The binder covered a helical patch on the bacterial addiction module toxin RelE, where hydrophobic side chains lie among lysines and arginines. All structures here were computed, and every effect on binding came from scoring a predicted interface, with nothing measured.

Target sequence: MLASLSLICYNSSTVWQIEFYRDKNGREPLTAFLNGFPFKTRARVVKLIDLLAAYGVLLKEPYTRQIKGKIRELRIKDNLGQVRVLYFTFTGRRIVLLHGFLKKTDKTPGREIALAEKRMKDFIERYGGKS

Starting minibinder, 78 residues: SLKEKILKRKEEVKSKILNNEMTSEELDEAMKEVMKEVKESDDKNKLALEDLVNRLKMKLMVLLFDKMEEEEEEEEQQ

Predicted complex (target, then binder):
Amino acid sequence: MLASLSLICYNSSTVWQIEFYRDKNGREPLTAFLNGFPFKTRARVVKLIDLLAAYGVLLKEPYTRQIKGKIRELRIKDNLGQVRVLYFTFTGRRIVLLHGFLKKTDKTPGREIALAEKRMKDFIERYGGKS
Amino acid sequence: SLKEKILKRKEEVKSKILNNEMTSEELDEAMKEVMKEVKESDDKNKLALEDLVNRLKMKLMVLLFDKMEEEEEEEEQQ
């Protein structure tokens, strides 16, 4: 027998695991960035992160876009401007949040992309690719 | 168990949010206190408990934010 809709919702195993990148000193740069904002801004970012966890690769424009290679951008509208979170998807339905910044132009600056790429490589070196 | 204490505290905070008895500063303080207890414990599942606390904090932040927006909309319509 096919599972009921309630059983399907209960058994959802498609939720993505959200991880905040930690540097070698154990610090979380994205958390530090977000703590610089008022509560409402932080909550709006978290709401979009929850949406990303629920939909993963299915969450498309205008909420996300591909930036470069594996690096994608989560886009959050806020009264203080457009908050951006750079992330990538990793094995085991994992989403790793790498870098946050406040966007002042339509293009994502190259320095923000480069920082996210450095953090992605550091993460993969420390936690991935060895199996 | 520590996990049961975490879940009980989460339900207490959730109840306060739903009753309009929690500010954002109080939520931040409550969750810092729970995290401190986990980090100071000798529990063998310490890292998993830290992750649980972070996920619960995120859910409670969204709940509080939604309550604050409901109240602002109701006040503007009066």
């Amino acid at each position: 027998m096919l599972a009921s809709l309630s059983l399907i919702c209960y058994n959802s195993s498609t939720v993505w695991q959200i991880e905040f990148y930690r540097d070698k000193n154990g610090r979380e740069p994205l958390t530090a960035f977000l703590n610089g904002f008022p509560f409402k801004t932080r909550a709006r970012v978290v709401k979009l992160i929850d949406l990303l966890a629920a939909y993963g690769v299915l969450l498309k424009e205008p909420y996300t876009r591909q930036i470069k290679g594996k690096i994608r951008e989560l886009r959050i509208k806020d009264n203080l401007g457009q908050v951006r979170v750079l992330y990538f998807t990793f094995t085991g339905r994992r989403i790793v949040l790498l870098h946050g910044f406040l966007k002042k132009t339509d293009k994502t600056p190259g320095r923000e992309i480069a920082l996210a790429e450095k953090r992605m490589k550091d993460f993969i070196e420390r936690y991935g690719g060895k199996s | 168990s520590l996990k049961e204490k975490i879940l009980k505290r989460k339900e207490e905070v959730k109840s306060k949010i739903l009753n309009n008895e929690m500010t954002s500063e109080e939520l931040d303080e409550a969750m810092k206190e729970v995290m401190k207890e986990v980090k100071e414990s000798d529990d063998k599942n310490k890292l998993a408990l830290e992750d649980l606390v972070n996920r619960l904090k995120m859910k409670l932040m969204v709940l509080l934010f939604d309550k604050m927006e409901e109240e602002e909309e109701e006040e503007e319509q009066q």

The binder's third helix supplied most of the interface. Its Met58, Met61, Val62, Leu64, Phe65 and Met68 lay over the target from Phe39 to Lys47. Around them, binder Asp28, Asp66 and Glu72 formed salt bridges with target Arg42, Lys47 and Lys40, respectively.

## Round 1: Phe65 to Met

Mutating Phe65 to Met in the binder's third helix underperformed the starting design in silico. The ring had touched target Phe39, Lys40, Ala43, Arg44 and Lys47. Methionine lost Phe39 and Lys40, and the binder shifted, suggesting that a slim, flexible chain could not replace the broad aromatic face.

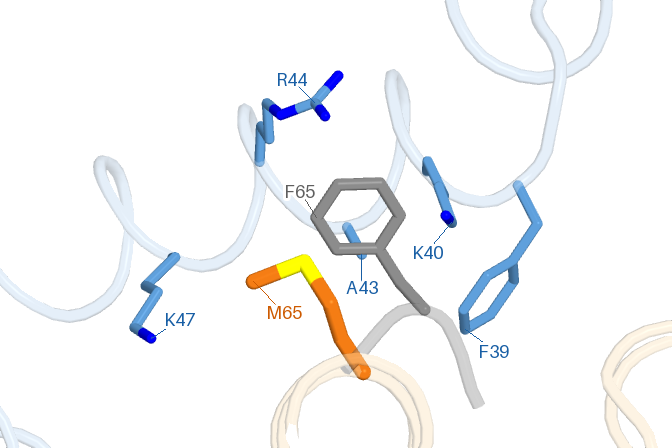
Phe65 to Met, with the old side chain gray, the new one orange, and target Phe39, Lys40, Ala43, Arg44 and Lys47 blue. Here and below, any dashes link polar atoms that lie close in one sampled model; the text counts only contacts that most of the models share.

## Round 2: Met61 to Lys

Met61 to Lys, a turn earlier on that helix, was far inferior by the score. Methionine had nestled against target Phe39, Arg42 and Val46, whereas the variant could not be placed reliably. Lysine probably brought a charge into a greasy spot, right beside a positive arginine.

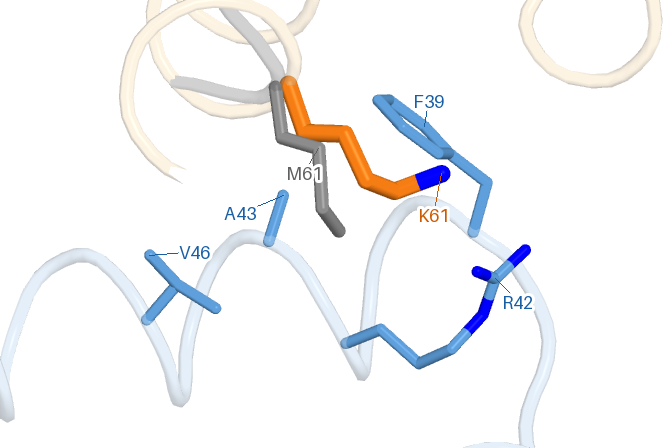
Met61 to Lys, overlaid on the earlier pose, with target Phe39, Arg42, Ala43 and Val46.

## Round 3: Ser24 to Arg and Phe65 to Trp

Together, Ser24 to Arg and Phe65 to Trp heavily underperformed the starting design in silico. Both original residues, on the binder's second and third helices, had touched target Phe39, and no dependable arrangement emerged after the swap. Arginine may have been repelled by the basic patch, or tryptophan may have been too bulky, but their effects were not separated.

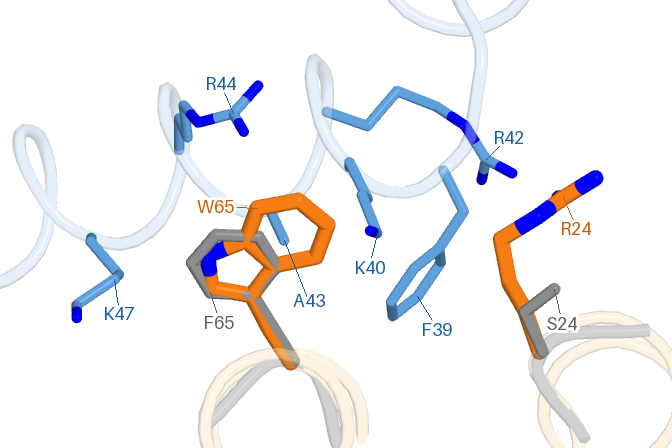
Ser24 to Arg and Phe65 to Trp, overlaid on the earlier pose, with target residues including Phe39, Arg42 and Lys47.

## Round 4: Leu64 to Arg

With Leu64 to Arg on the third helix, the binder was inferior by the score. Both side chains rested against target Phe39, so the contacts alone did not explain the loss. Leucine may simply have been a better nonpolar partner for that ring.

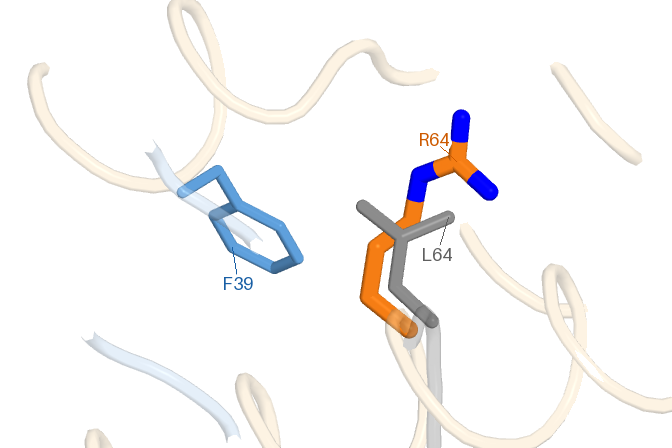
Leu64 to Arg beside target Phe39.

## Round 5: Asp66 to Gln

Changing the third helix's Asp66 to Gln underperformed in silico, leaving the starting design as the current lead. The salt bridge to target Lys47 disappeared, glutamine found no lasting partner, and the binder moved. The negative charge had likely helped hold the helix in place.

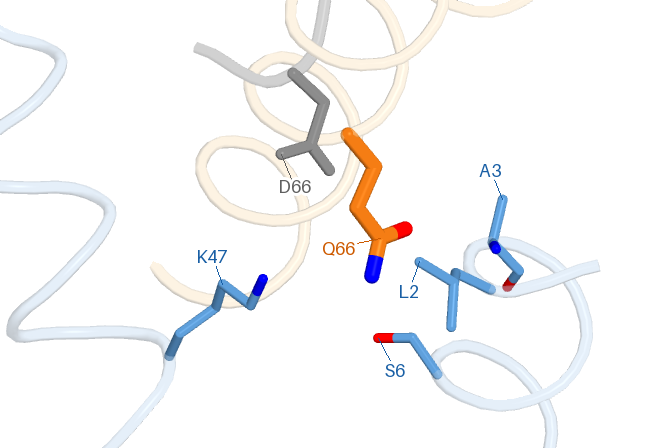
Asp66 to Gln with target Leu2, Ala3, Ser6 and Lys47.

## Round 6: Val62 to Ile

Val62 to Ile outperformed the starting design in silico and became the current lead. On the third helix, valine had contacted target Val46 and Lys47. Isoleucine kept both and also reached target Asp50, so its extra carbon probably filled spare room while preserving the branched, nonpolar shape.

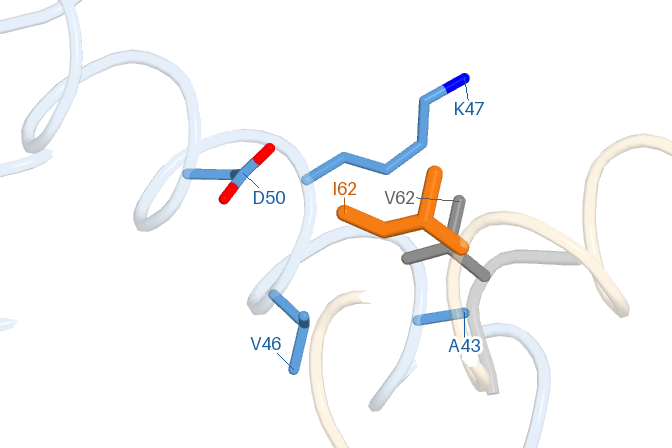
Val62 to Ile with target Ala43, Val46, Lys47 and Asp50.

## Round 7: Arg55 to Tyr

By the score, Arg55 to Tyr was far inferior to the current lead. This third-helix arginine had no persistent contact with the target, yet replacing it left the binder's placement uncertain. The contacts offered no explanation for so large a drop.

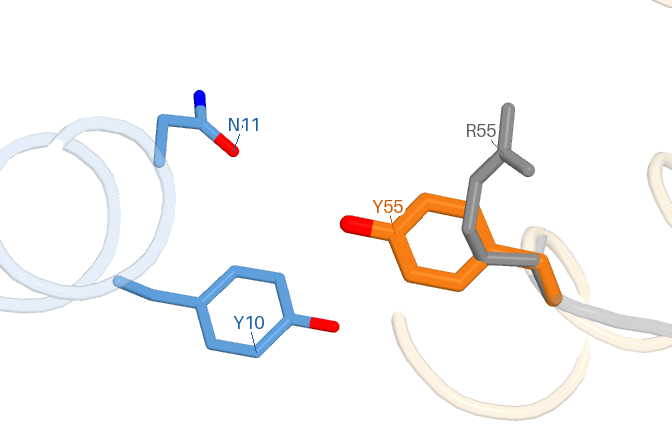
Arg55 to Tyr, overlaid on the earlier pose, near target Tyr10 and Asn11.

## Round 8: Asp66 to Ser

The Asp66 to Ser variant underperformed the current lead in silico. Like glutamine, serine gave up the salt bridge to target Lys47 and made no stable contact in return. Neutral residues of different sizes had now both fallen short, which pointed to charge as the useful feature.

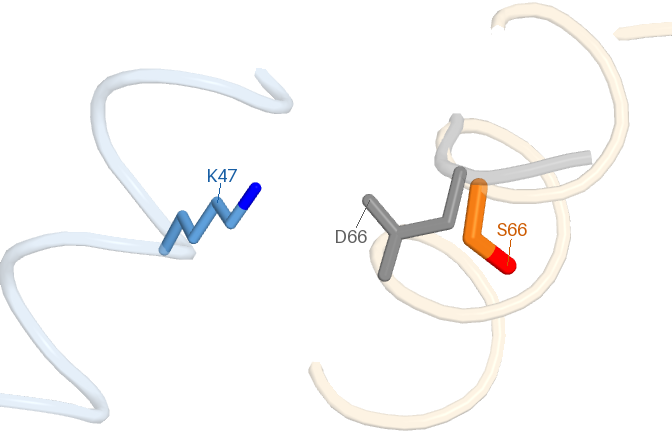
Asp66 to Ser beside target Lys47.

## Round 9: Lys10 to Tyr and Glu50 to Ile

Combining Lys10 to Tyr with Glu50 to Ile proved superior by the score, and both joined Ile62 in the current lead. Binder position 10, in the first helix, had no regular target contact before or after. On the third helix, Glu50 had formed a salt bridge with target Arg22, while isoleucine only grazed that residue and Glu28 in the same loop.

Elsewhere, binder Asn54 now lay against target Phe20 and hydrogen bonded to target Glu28, and binder Met58 reached target Ile18. This wider hold on the target's strand and loop may have outweighed the lost salt bridge, though neither mutation could be credited alone.

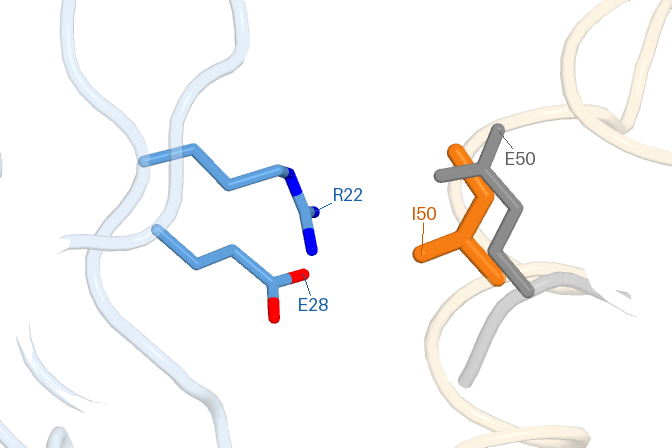
Glu50 to Ile with target Arg22 and Glu28.

## Round 10: Arg55 to Tyr

On the updated lead, Arg55 to Tyr was inferior by the score and was dropped. Arginine had brushed target Gln17, whereas tyrosine had no consistent partner. A salt bridge appeared between binder Lys59 and target Asp50, but evidently did not compensate.

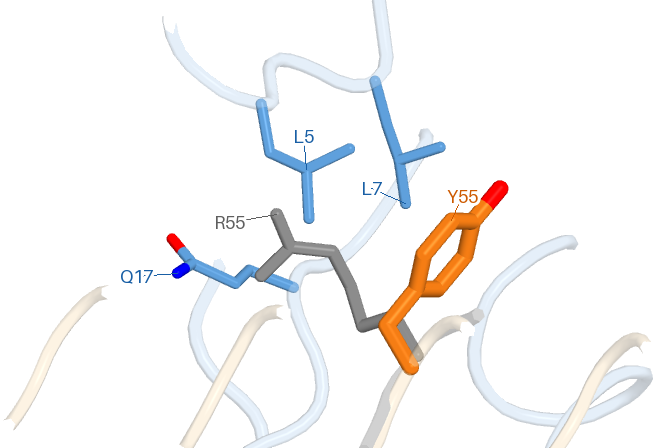
Arg55 to Tyr with target Leu5, Leu7 and Gln17.

## Round 11: Leu27 to Ile and Ile62 to Gly

Leu27 to Ile with Ile62 to Gly underperformed by a wide margin in silico. The second helix's Leu27 had only skimmed target Phe39, while binder Ile62 had sat against target Val46, Lys47 and Asp50. The variant had no trustworthy docked position. Glycine, which removes the side chain and tends to loosen helices, was a plausible cause, but it was not tested alone.

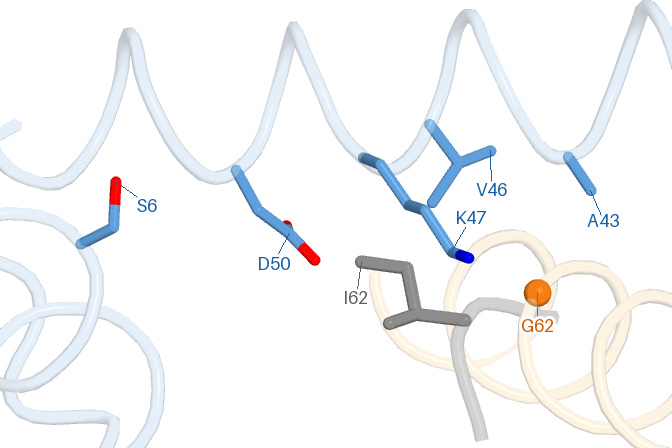
Ile62 to Gly with target Ser6, Ala43, Val46, Lys47 and Asp50.

## Round 12: Leu64 to Ala and Lys67 to Tyr

The third-helix pair Leu64 to Ala and Lys67 to Tyr came out far inferior by the score. Alanine still touched target Phe39, and binder Leu27 settled against that ring too. Tyrosine lost the lysine's faint contact with target Leu2. Thinner coverage of the ring by alanine might have contributed, but these modest changes neither explained the size of the loss nor singled out a mutation.

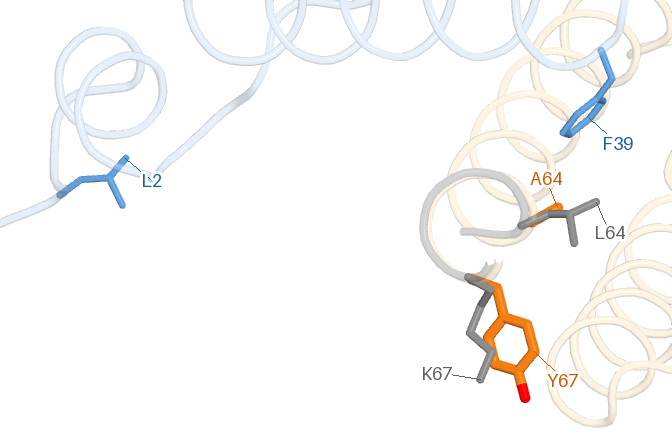
Leu64 to Ala and Lys67 to Tyr with target Leu2 and Phe39.

## Round 13: Leu47 to Asp

Leu47 to Asp, early in the binder's third helix, outperformed the current lead in silico and was carried forward. Leucine had hardly reached target Arg22, whereas aspartate formed a salt bridge with it. Binder Lys39 also gained a hydrogen bond to the backbone of target Gly26. Aspartate plausibly anchored this end of the interface by replacing the acidic partner that the arginine had lost in round 9.

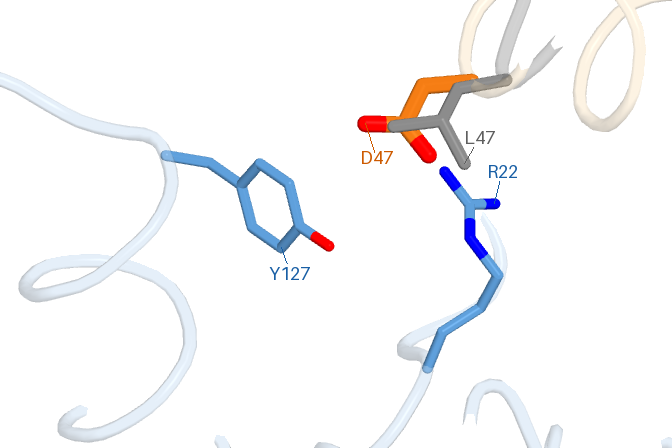
Leu47 to Asp with target Arg22 and Tyr127.

## Round 14: Arg55 to Tyr

In the binder now carrying Asp47, Arg55 to Tyr underperformed in silico once more. Arginine had lightly touched target Gln17 and Ile18, while tyrosine leaned on target Leu7 and the binder repositioned. Binder Met58 gained target Ile49, and binder Lys59 paired with target Asp50. New contacts thus did not guarantee better predicted binding, and the preference for arginine remained unexplained.

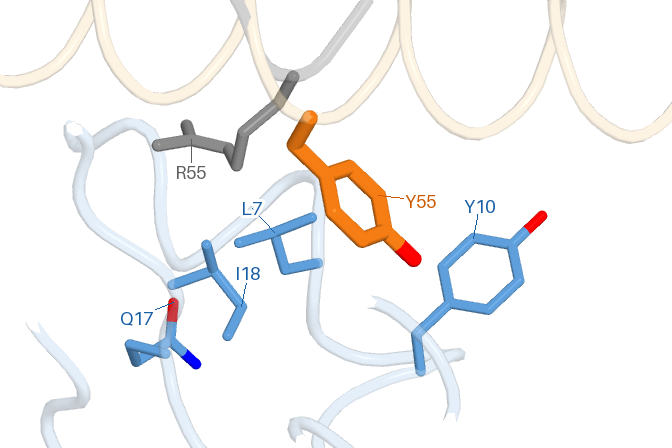
Arg55 to Tyr with target Leu7, Tyr10, Gln17 and Ile18.

## Round 15: Lys5 to Met

Lys5 to Met was about level by the score, so the current lead stayed unchanged. Neither side chain at this first-helix position engaged the target, which fitted the neutral result.

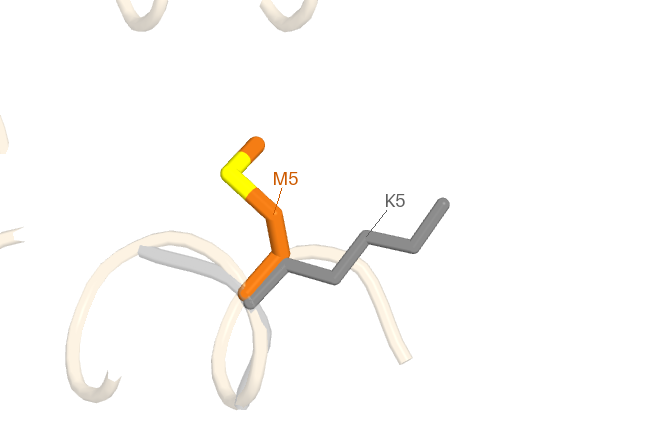
Lys5 to Met, with the old binder overlaid on the new pose and no target residue near enough to draw.

## Round 16: Asp28 to Ser

Mutating the second helix's Asp28 to Ser made the binder far inferior by the score. Aspartate had formed a salt bridge with target Arg42, and without it the prediction gave no convincing complex. That charge pair probably helped secure the second helix beside the hydrophobic patch.

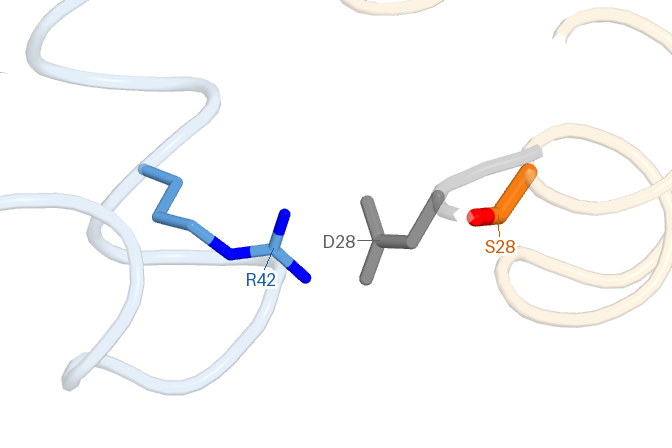
Asp28 to Ser beside target Arg42.

## The final design and what the target favors

The best design came from round 13 and was far superior to the start by the score. It carried Lys10 to Tyr, Leu47 to Asp, Glu50 to Ile and Val62 to Ile.

Final sequence: SLKEKILKRYEEVKSKILNNEMTSEELDEAMKEVMKEVKESDDKNKDALIDLVNRLKMKLMILLFDKMEEEEEEEEQQ

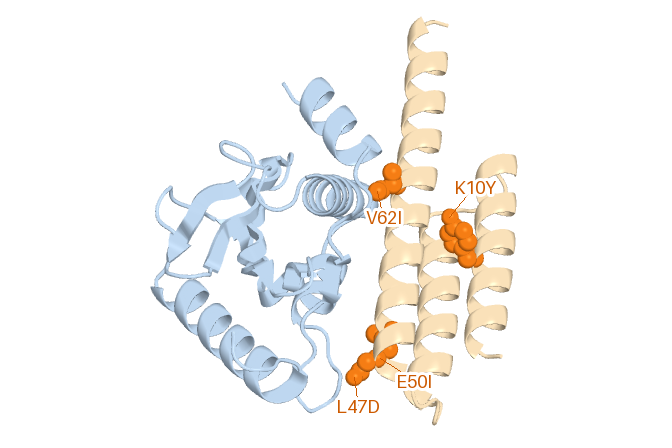
The final complex, with the target pale blue, the binder pale orange and the side chains that differ from the start as orange spheres.

The predictions favored a nonpolar stripe of binder Met58, Met61, Ile62, Leu64, Phe65 and Met68 over the target surface around Phe39 and Val46. Within it, isoleucine was preferred to valine at 62, and phenylalanine to methionine at 65. They also favored acidic side chains around the stripe, with binder Asp28, Asp47 and Asp66 facing target Arg42, Arg22 and Lys47, respectively. The best design additionally held the target's strand and loop through binder Asn54, and paired binder Asp51 and Glu72 with target Arg22 and Lys40, although those positions were never varied.

The changes to avoid, by these predictions, were a positive charge at binder position 61 or 64, a neutral replacement for the aspartate at 28 or 66, and tyrosine at 55. Glycine at 62, alanine at 64 and tryptophan at 65 were also suspect, though each appeared only alongside another mutation.